Fitting a minibinder to a Sphingomonas tail tube protein

How does a small protein grip a surface where greasy and polar groups lie side by side? That was the problem posed by this site on the tail tube GTA-gp10-like protein from Sphingomonas. Its mostly helical face mixes methionine, valine and proline with histidine, threonines and charged residues, so a partner has to cover the carbon without stranding the polar atoms.

The target sequence was: MTKGAEKPGANARGEHRLPLGRKSYILRPSFAAIEAAEEKTGQSLIRLMQLAHSGEMTLRQIGIVAGEMIRAGATDELTASVDDERIGQLAFEAGLPTVMGRLAVALTDAASGGRTAAGEPKAVASDSATAS

The starting binder, 93 residues long, was: MSKEEKKKIREKAEFAGKKFSEISKDDEEARKKFERFLELVDKKVVKKKEVDKEEAFDLVKALITYAIDHVPDEDDLSILIRSLGSLFNFLLQ

Computed backbone of the complex, before any changes:
């Protein structure tokens, strides 16, 4: 069978994007992406979220966190294999405060129970308003 | 919380308020969300009590997303996002 549920709002507003250079990457905060980011940075999801909000992430942290979510959201082979260091370099060139703001939104979404383990937005229509 | 820390929080709230009011003047729903976010900040400053963190999470996501969608100037956007983020981190304390 073809792909499962299609929800216009989820596709249009549920995706987090990170423009870097001439590309706009999908940031998918899946369980696997977050777990990998935690392991590689040695920081919990909550701590990474707070660092992003305060603008205090290091370049290494930015590259790792963005890299994992970009690979999780990838729809092509080149994106699925991007290097953390290259992402960090592109983020540096794009403007770190804005990049960290976009990361902050994606990380906050993951931390607040707004995402499934696969990293997809939870349904918001007539279902429960939040998951704690 | 020291007088200096309270002053910094209020300055960030005032700045964010001015910028957000400019971009949301024709969007009552966005304005109400921002006003509620500031109520949480004031409640924490004045009452020194925990706020509903789930509500704070929902509001900050909506407000940062709104700012990204509606502030074209990158410098203005960066400052607004940091202001909202600092207020959010304060709410989590």

All structures and outcomes here were computed, with each change judged from a predicted complex and nothing measured.

In the starting model, the binder's third helix laid Phe57, Val60, Lys61, Ile64 and Ile68 along the target, with Lys61 forming a salt bridge to target Asp109. Its fourth helix contributed Ile81, Phe88 and Asn89. Each variant made one replacement in the reference, the best design up to that point.

The first variant, N89T, was predicted to bind more weakly. On the fourth helix, Asn89 had rested against target Gln50 and hydrogen-bonded to its backbone. Threonine did neither, only grazing target His53, and the binder shifted. Its short, branched side chain probably could not reach as far.

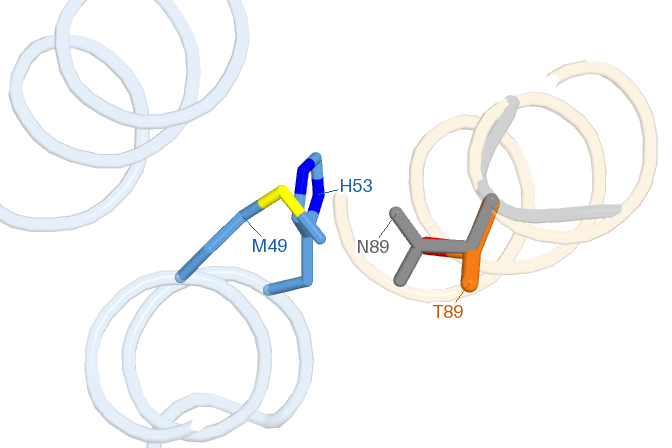
N89T near target Met49 and His53, with the old binder overlaid on the new pose, the old side chain gray, the new one orange and target residues blue. Dashes in these pictures mark polar contacts in a single prediction; the text follows the consensus of the predictions, so the two can differ.

S78G, earlier in that helix, ranked higher and became the reference. Serine had brushed target Pro97 and Thr98, while glycine brushed only Pro97. Removing the side chain may have eased the approach, though such faint contacts explained little.

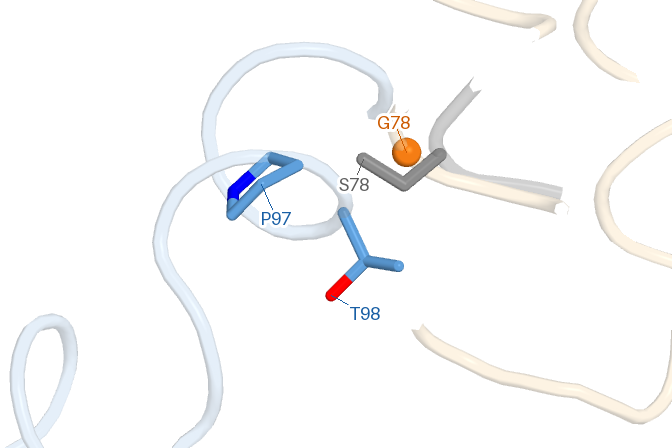
S78G beside target Pro97 and Thr98.

F88K came out far behind in the prediction. The binder's Phe88 had lain against target Met49 and His53, and with lysine there the complex could not be modelled reliably. A flexible, charged chain was presumably a poor substitute for a broad ring against a thioether and an imidazole.

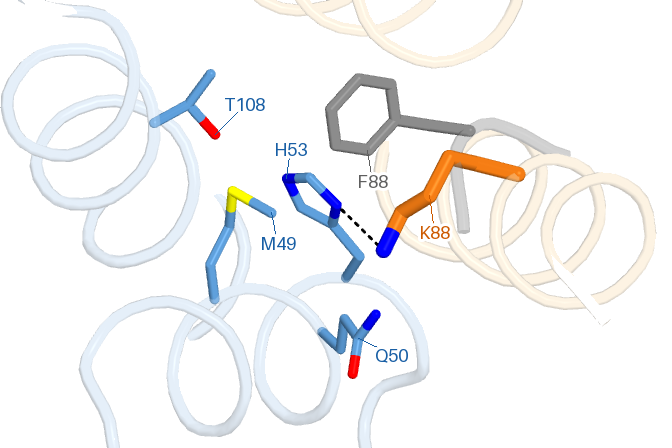
F88K with target Met49, Gln50, His53 and Thr108.

R82L left the ranking about level and was not kept. On the fourth helix, Arg82 had skimmed target His53 and Ser54, whereas leucine settled against Pro97. Binder Glu74 gained a backbone hydrogen bond to target Thr98 and a salt bridge with Arg102, but binder Ile68 lost its contact with that arginine. The gains and loss may have cancelled.

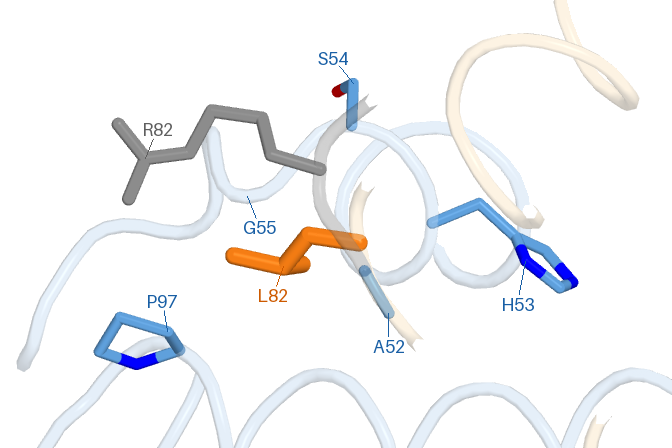
R82L with target Ala52, His53, Ser54, Gly55 and Pro97.

For E74Q, the predicted effect was positive, and it was carried forward. Near the start of the fourth helix, glutamate had lightly touched target Ala94, Gly95 and Thr98. Glutamine hydrogen-bonded to Thr98, and a neutral amide, able to donate as well as accept, plausibly suited this uncharged patch. Binder Ile68 also gained contact with target Gly101, and Arg82 with Gly55, while Phe57 left Ala111.

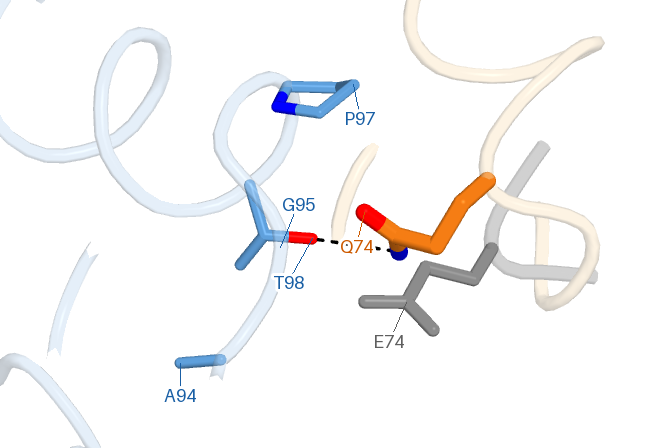
E74Q with target Ala94, Gly95, Pro97 and Thr98.

I64L ranked lower. From the third helix, isoleucine had covered target Gly101 and Val105, but leucine kept only Val105. Moving the branch one carbon outward apparently spoiled the fit over the glycine.

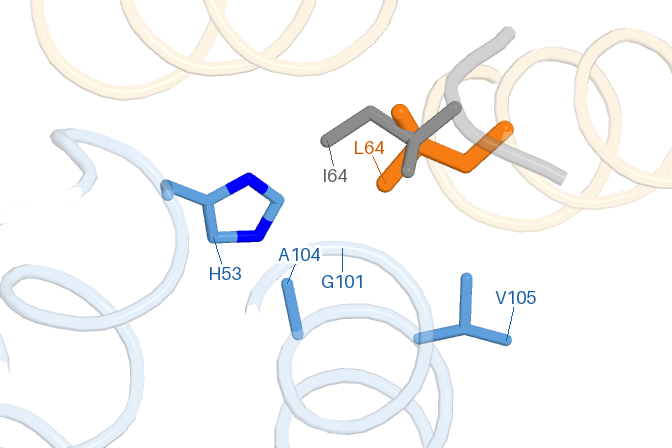
I64L facing target His53, Gly101, Ala104 and Val105.

One turn along, I68H was predicted to bind much more weakly. Isoleucine had packed against target Gly101 and Arg102, and the histidine variant had no dependable placement. A flat, polar ring may have been unable to fill the same space.

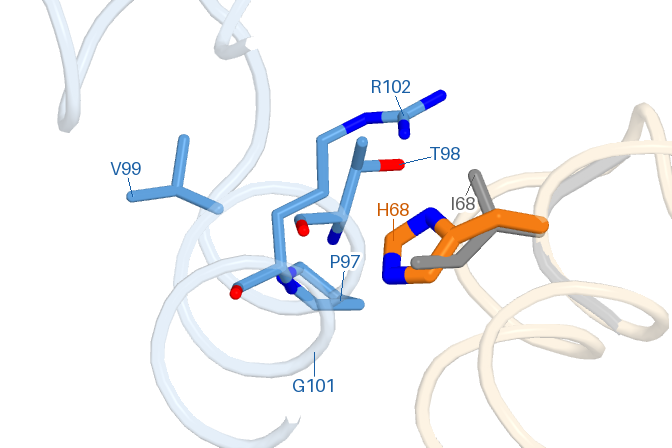
I68H overlaid on the earlier design's pose, with target Pro97, Thr98, Val99, Gly101 and Arg102.

Next door, D69W had a strongly negative predicted effect. The aspartate had sat just within reach of target Arg102, while tryptophan met Ala5, near the target's N-terminus. Losing a negative charge beside the arginine could have mattered, as could the added bulk.

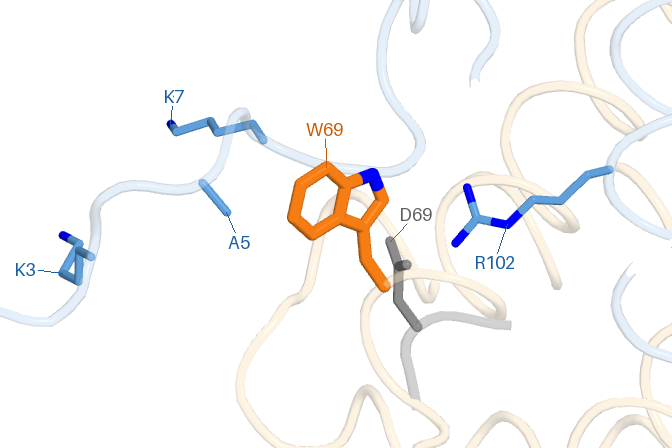
D69W with target Lys3, Ala5, Lys7 and Arg102.

I64T was predicted to bind more tightly and became the reference. Threonine preserved isoleucine's contacts with target Gly101 and Val105, and binder Phe57 regained target Ala111. Threonine and isoleucine both branch at the beta carbon, unlike leucine, so shape seemed to count for more here than greasiness.

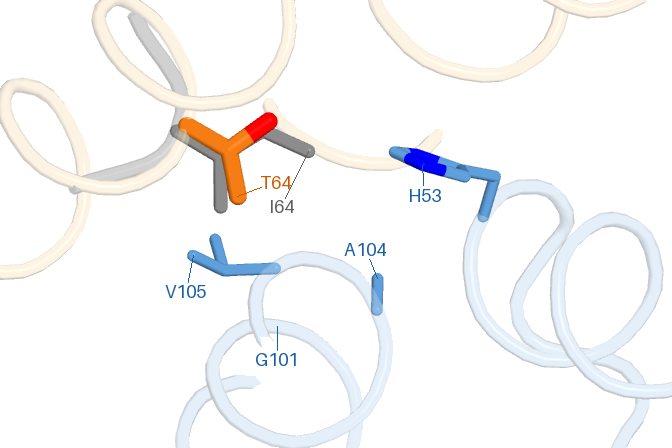
I64T facing target His53, Gly101, Ala104 and Val105.

F88V ranked far lower. Where phenylalanine had spanned target Met49 and His53, valine found no lasting partner. Binder Val60 also lost target His53, Arg82 lost Gly55, and Asn89 lost its hydrogen bond to Gln50. Together with the lysine result, this suggested that the large ring supported the surrounding interface.

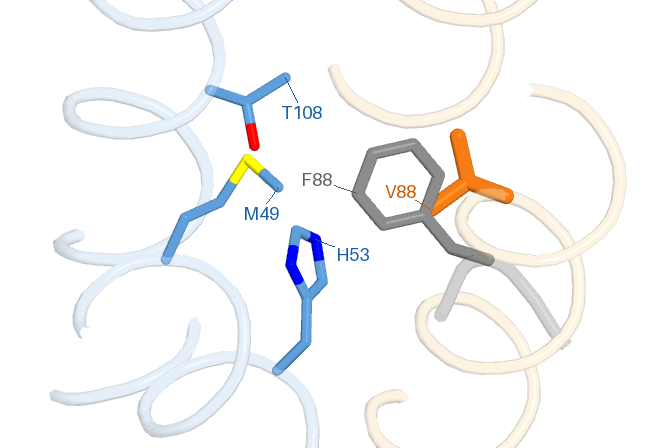
F88V with target Met49, His53 and Thr108.

V60H came out well behind in the prediction. Like the valine on the third helix, histidine packed against target His53, and it even added a hydrogen bond. However, binder Lys61 lost target Thr108, Arg82 lost Gly55, and the bond from Asn89 to Gln50 disappeared. The larger residue probably bought one interaction by disturbing its neighbours.

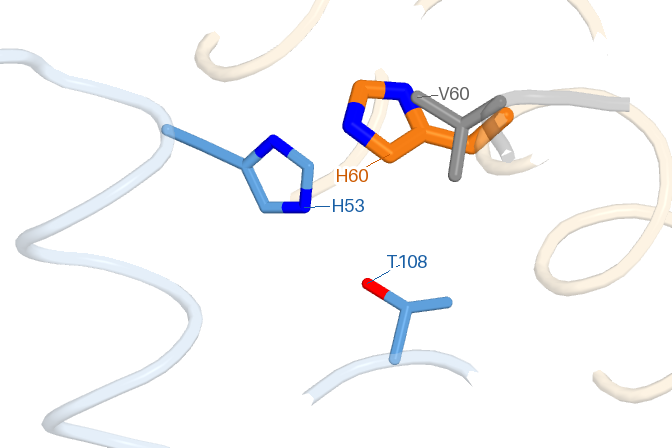
V60H with target His53 and Thr108.

With N89E, predicted binding was much weaker. Glutamate only brushed target Gln50, giving up asparagine's packing and backbone hydrogen bond, and binder Arg82 came away from target Gly55. A carboxylate cannot donate a hydrogen bond and is costly to shield from water, which may explain the penalty.

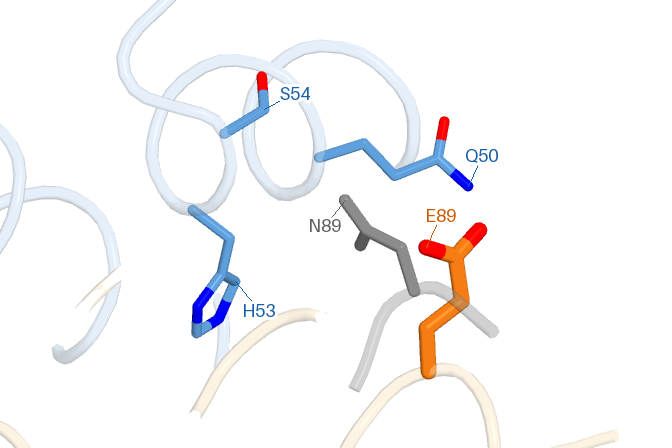
N89E with target Gln50, His53 and Ser54.

The predicted effect of R82D was negative. In this reference, arginine lay against target Ser54 and Gly55, whereas aspartate merely skimmed His53 and Ser54. Binder Phe57 lost target Ala111, and Asn89 lost its bond to Gln50. Since leucine had been tolerated earlier, the likely trouble was aspartate's short reach or negative charge.

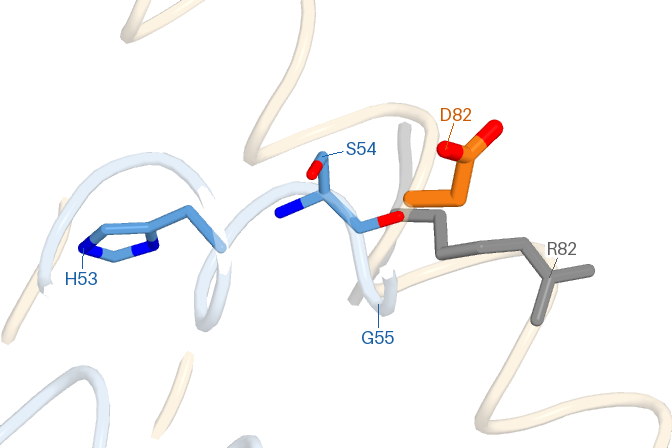
R82D with target His53, Ser54 and Gly55.

I81L came out ahead in the prediction and was adopted. On the fourth helix, isoleucine had pressed on target Gly101, while leucine made only light contact with His53, Pro97 and Gly101. Binder Gln74 gained target Gly95, but Phe57 lost Ala111 and Arg82 lost Gly55. These contacts did not clearly account for the improvement.

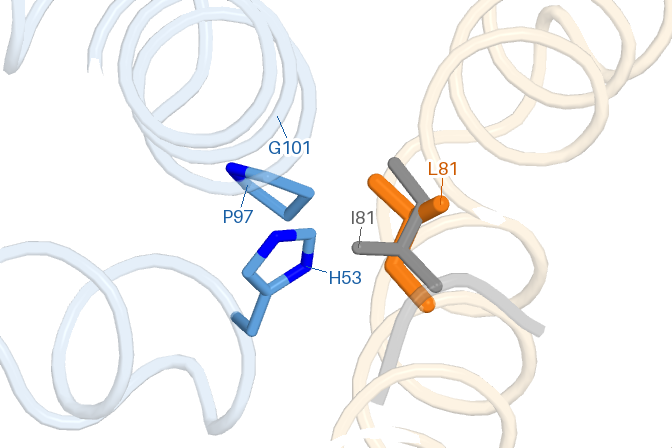
I81L with target His53, Pro97 and Gly101.

N89L made essentially no difference to the prediction, so asparagine stayed. Leucine gave up the backbone hydrogen bond but packed against target Gln50 and His53. That packing, which neither threonine nor glutamate had achieved, apparently compensated.

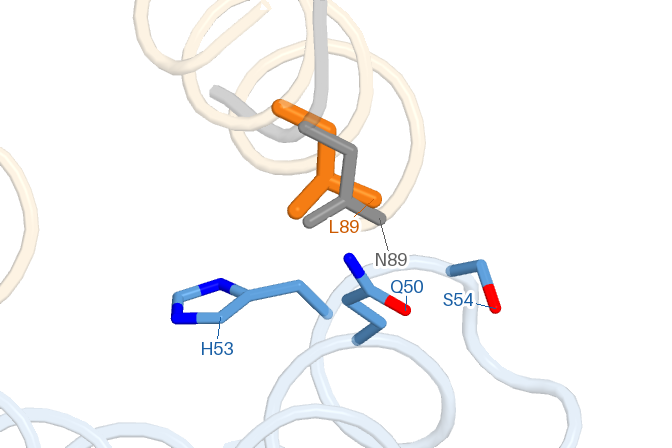
N89L with target Gln50, His53 and Ser54.

F57Y ranked about the same as the reference and was set aside. On the third helix, tyrosine retained phenylalanine's contacts with target Thr108 and Ser112 and also reached Met49. The extra hydroxyl seemed to be accommodated without benefit.

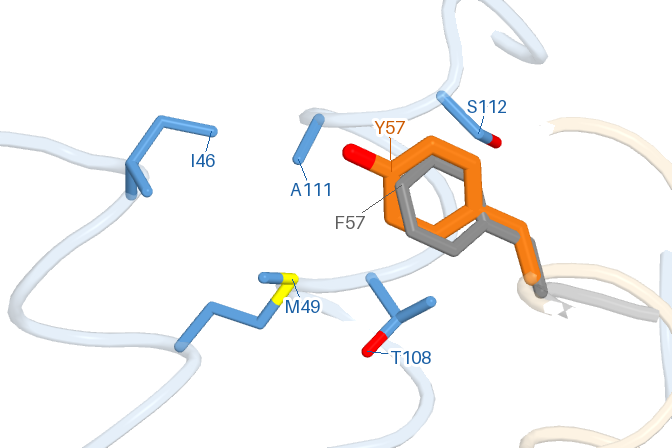
F57Y with target Ile46, Met49, Thr108, Ala111 and Ser112.

G85M was predicted to bind far more weakly. On the fourth helix, glycine had sat just touching target His53. Methionine packed against that ring, but the binder shifted, Val60 lost His53, and Lys61 lost its packing on target Thr108 and Asp109. The added side chain probably acted as a wedge.

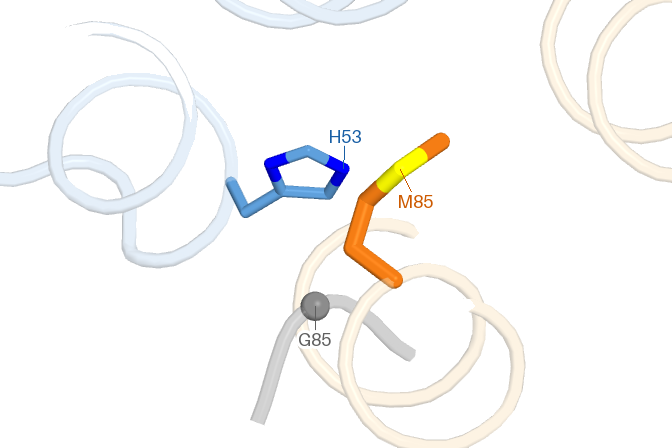
G85M beside target His53.

The best design overall combined S78G, E74Q, I64T and I81L. It ranked far higher than the start, with a confidently predicted interface.

Its sequence was: MSKEEKKKIREKAEFAGKKFSEISKDDEEARKKFERFLELVDKKVVKKKEVDKEEAFDLVKALTTYAIDHVPDQDDLGILLRSLGSLFNFLLQ

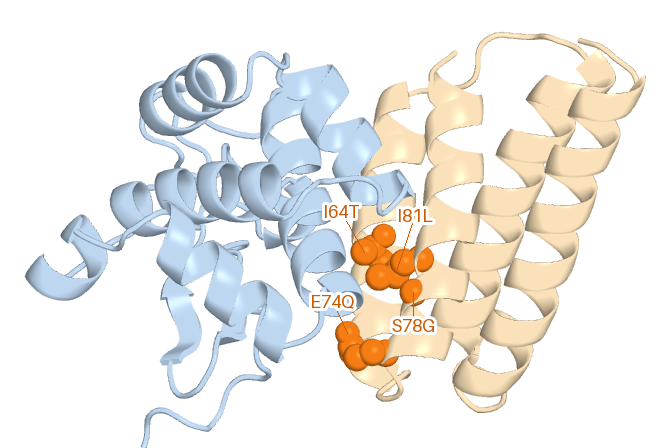
The final complex, with the target pale blue, the binder pale orange and the side chains that differ from the start as orange spheres.

So what did this target want? Around its Met49 and His53, the predictions favored a large aromatic ring at binder position 88, a compact valine at 60 and glycine at 85. Beside target Gln50, position 89 needed a side chain that kept close contact, either asparagine or leucine. Over target Gly101, Val105 and Arg102, the favored residues were beta-branched, with threonine at 64 and isoleucine at 68.

Near target Pro97 and Thr98, the predictions preferred a hydrogen-bonding glutamine at 74, glycine at 78 and leucine at 81, with binder Leu77 also packing there. Either phenylalanine or tyrosine served at 57, against target Thr108 and Ser112. Binder Lys61 and Asp69 formed salt bridges with target Asp109 and Arg102 in the final model, although Lys61 was never varied.

The predictions argued against losing the ring at 88, crowding target His53 from 60 or 85, putting histidine at 68 or tryptophan at 69, and placing acids at 82 or 89. They favored a close fit across both binder helices over any single new contact that disturbed it.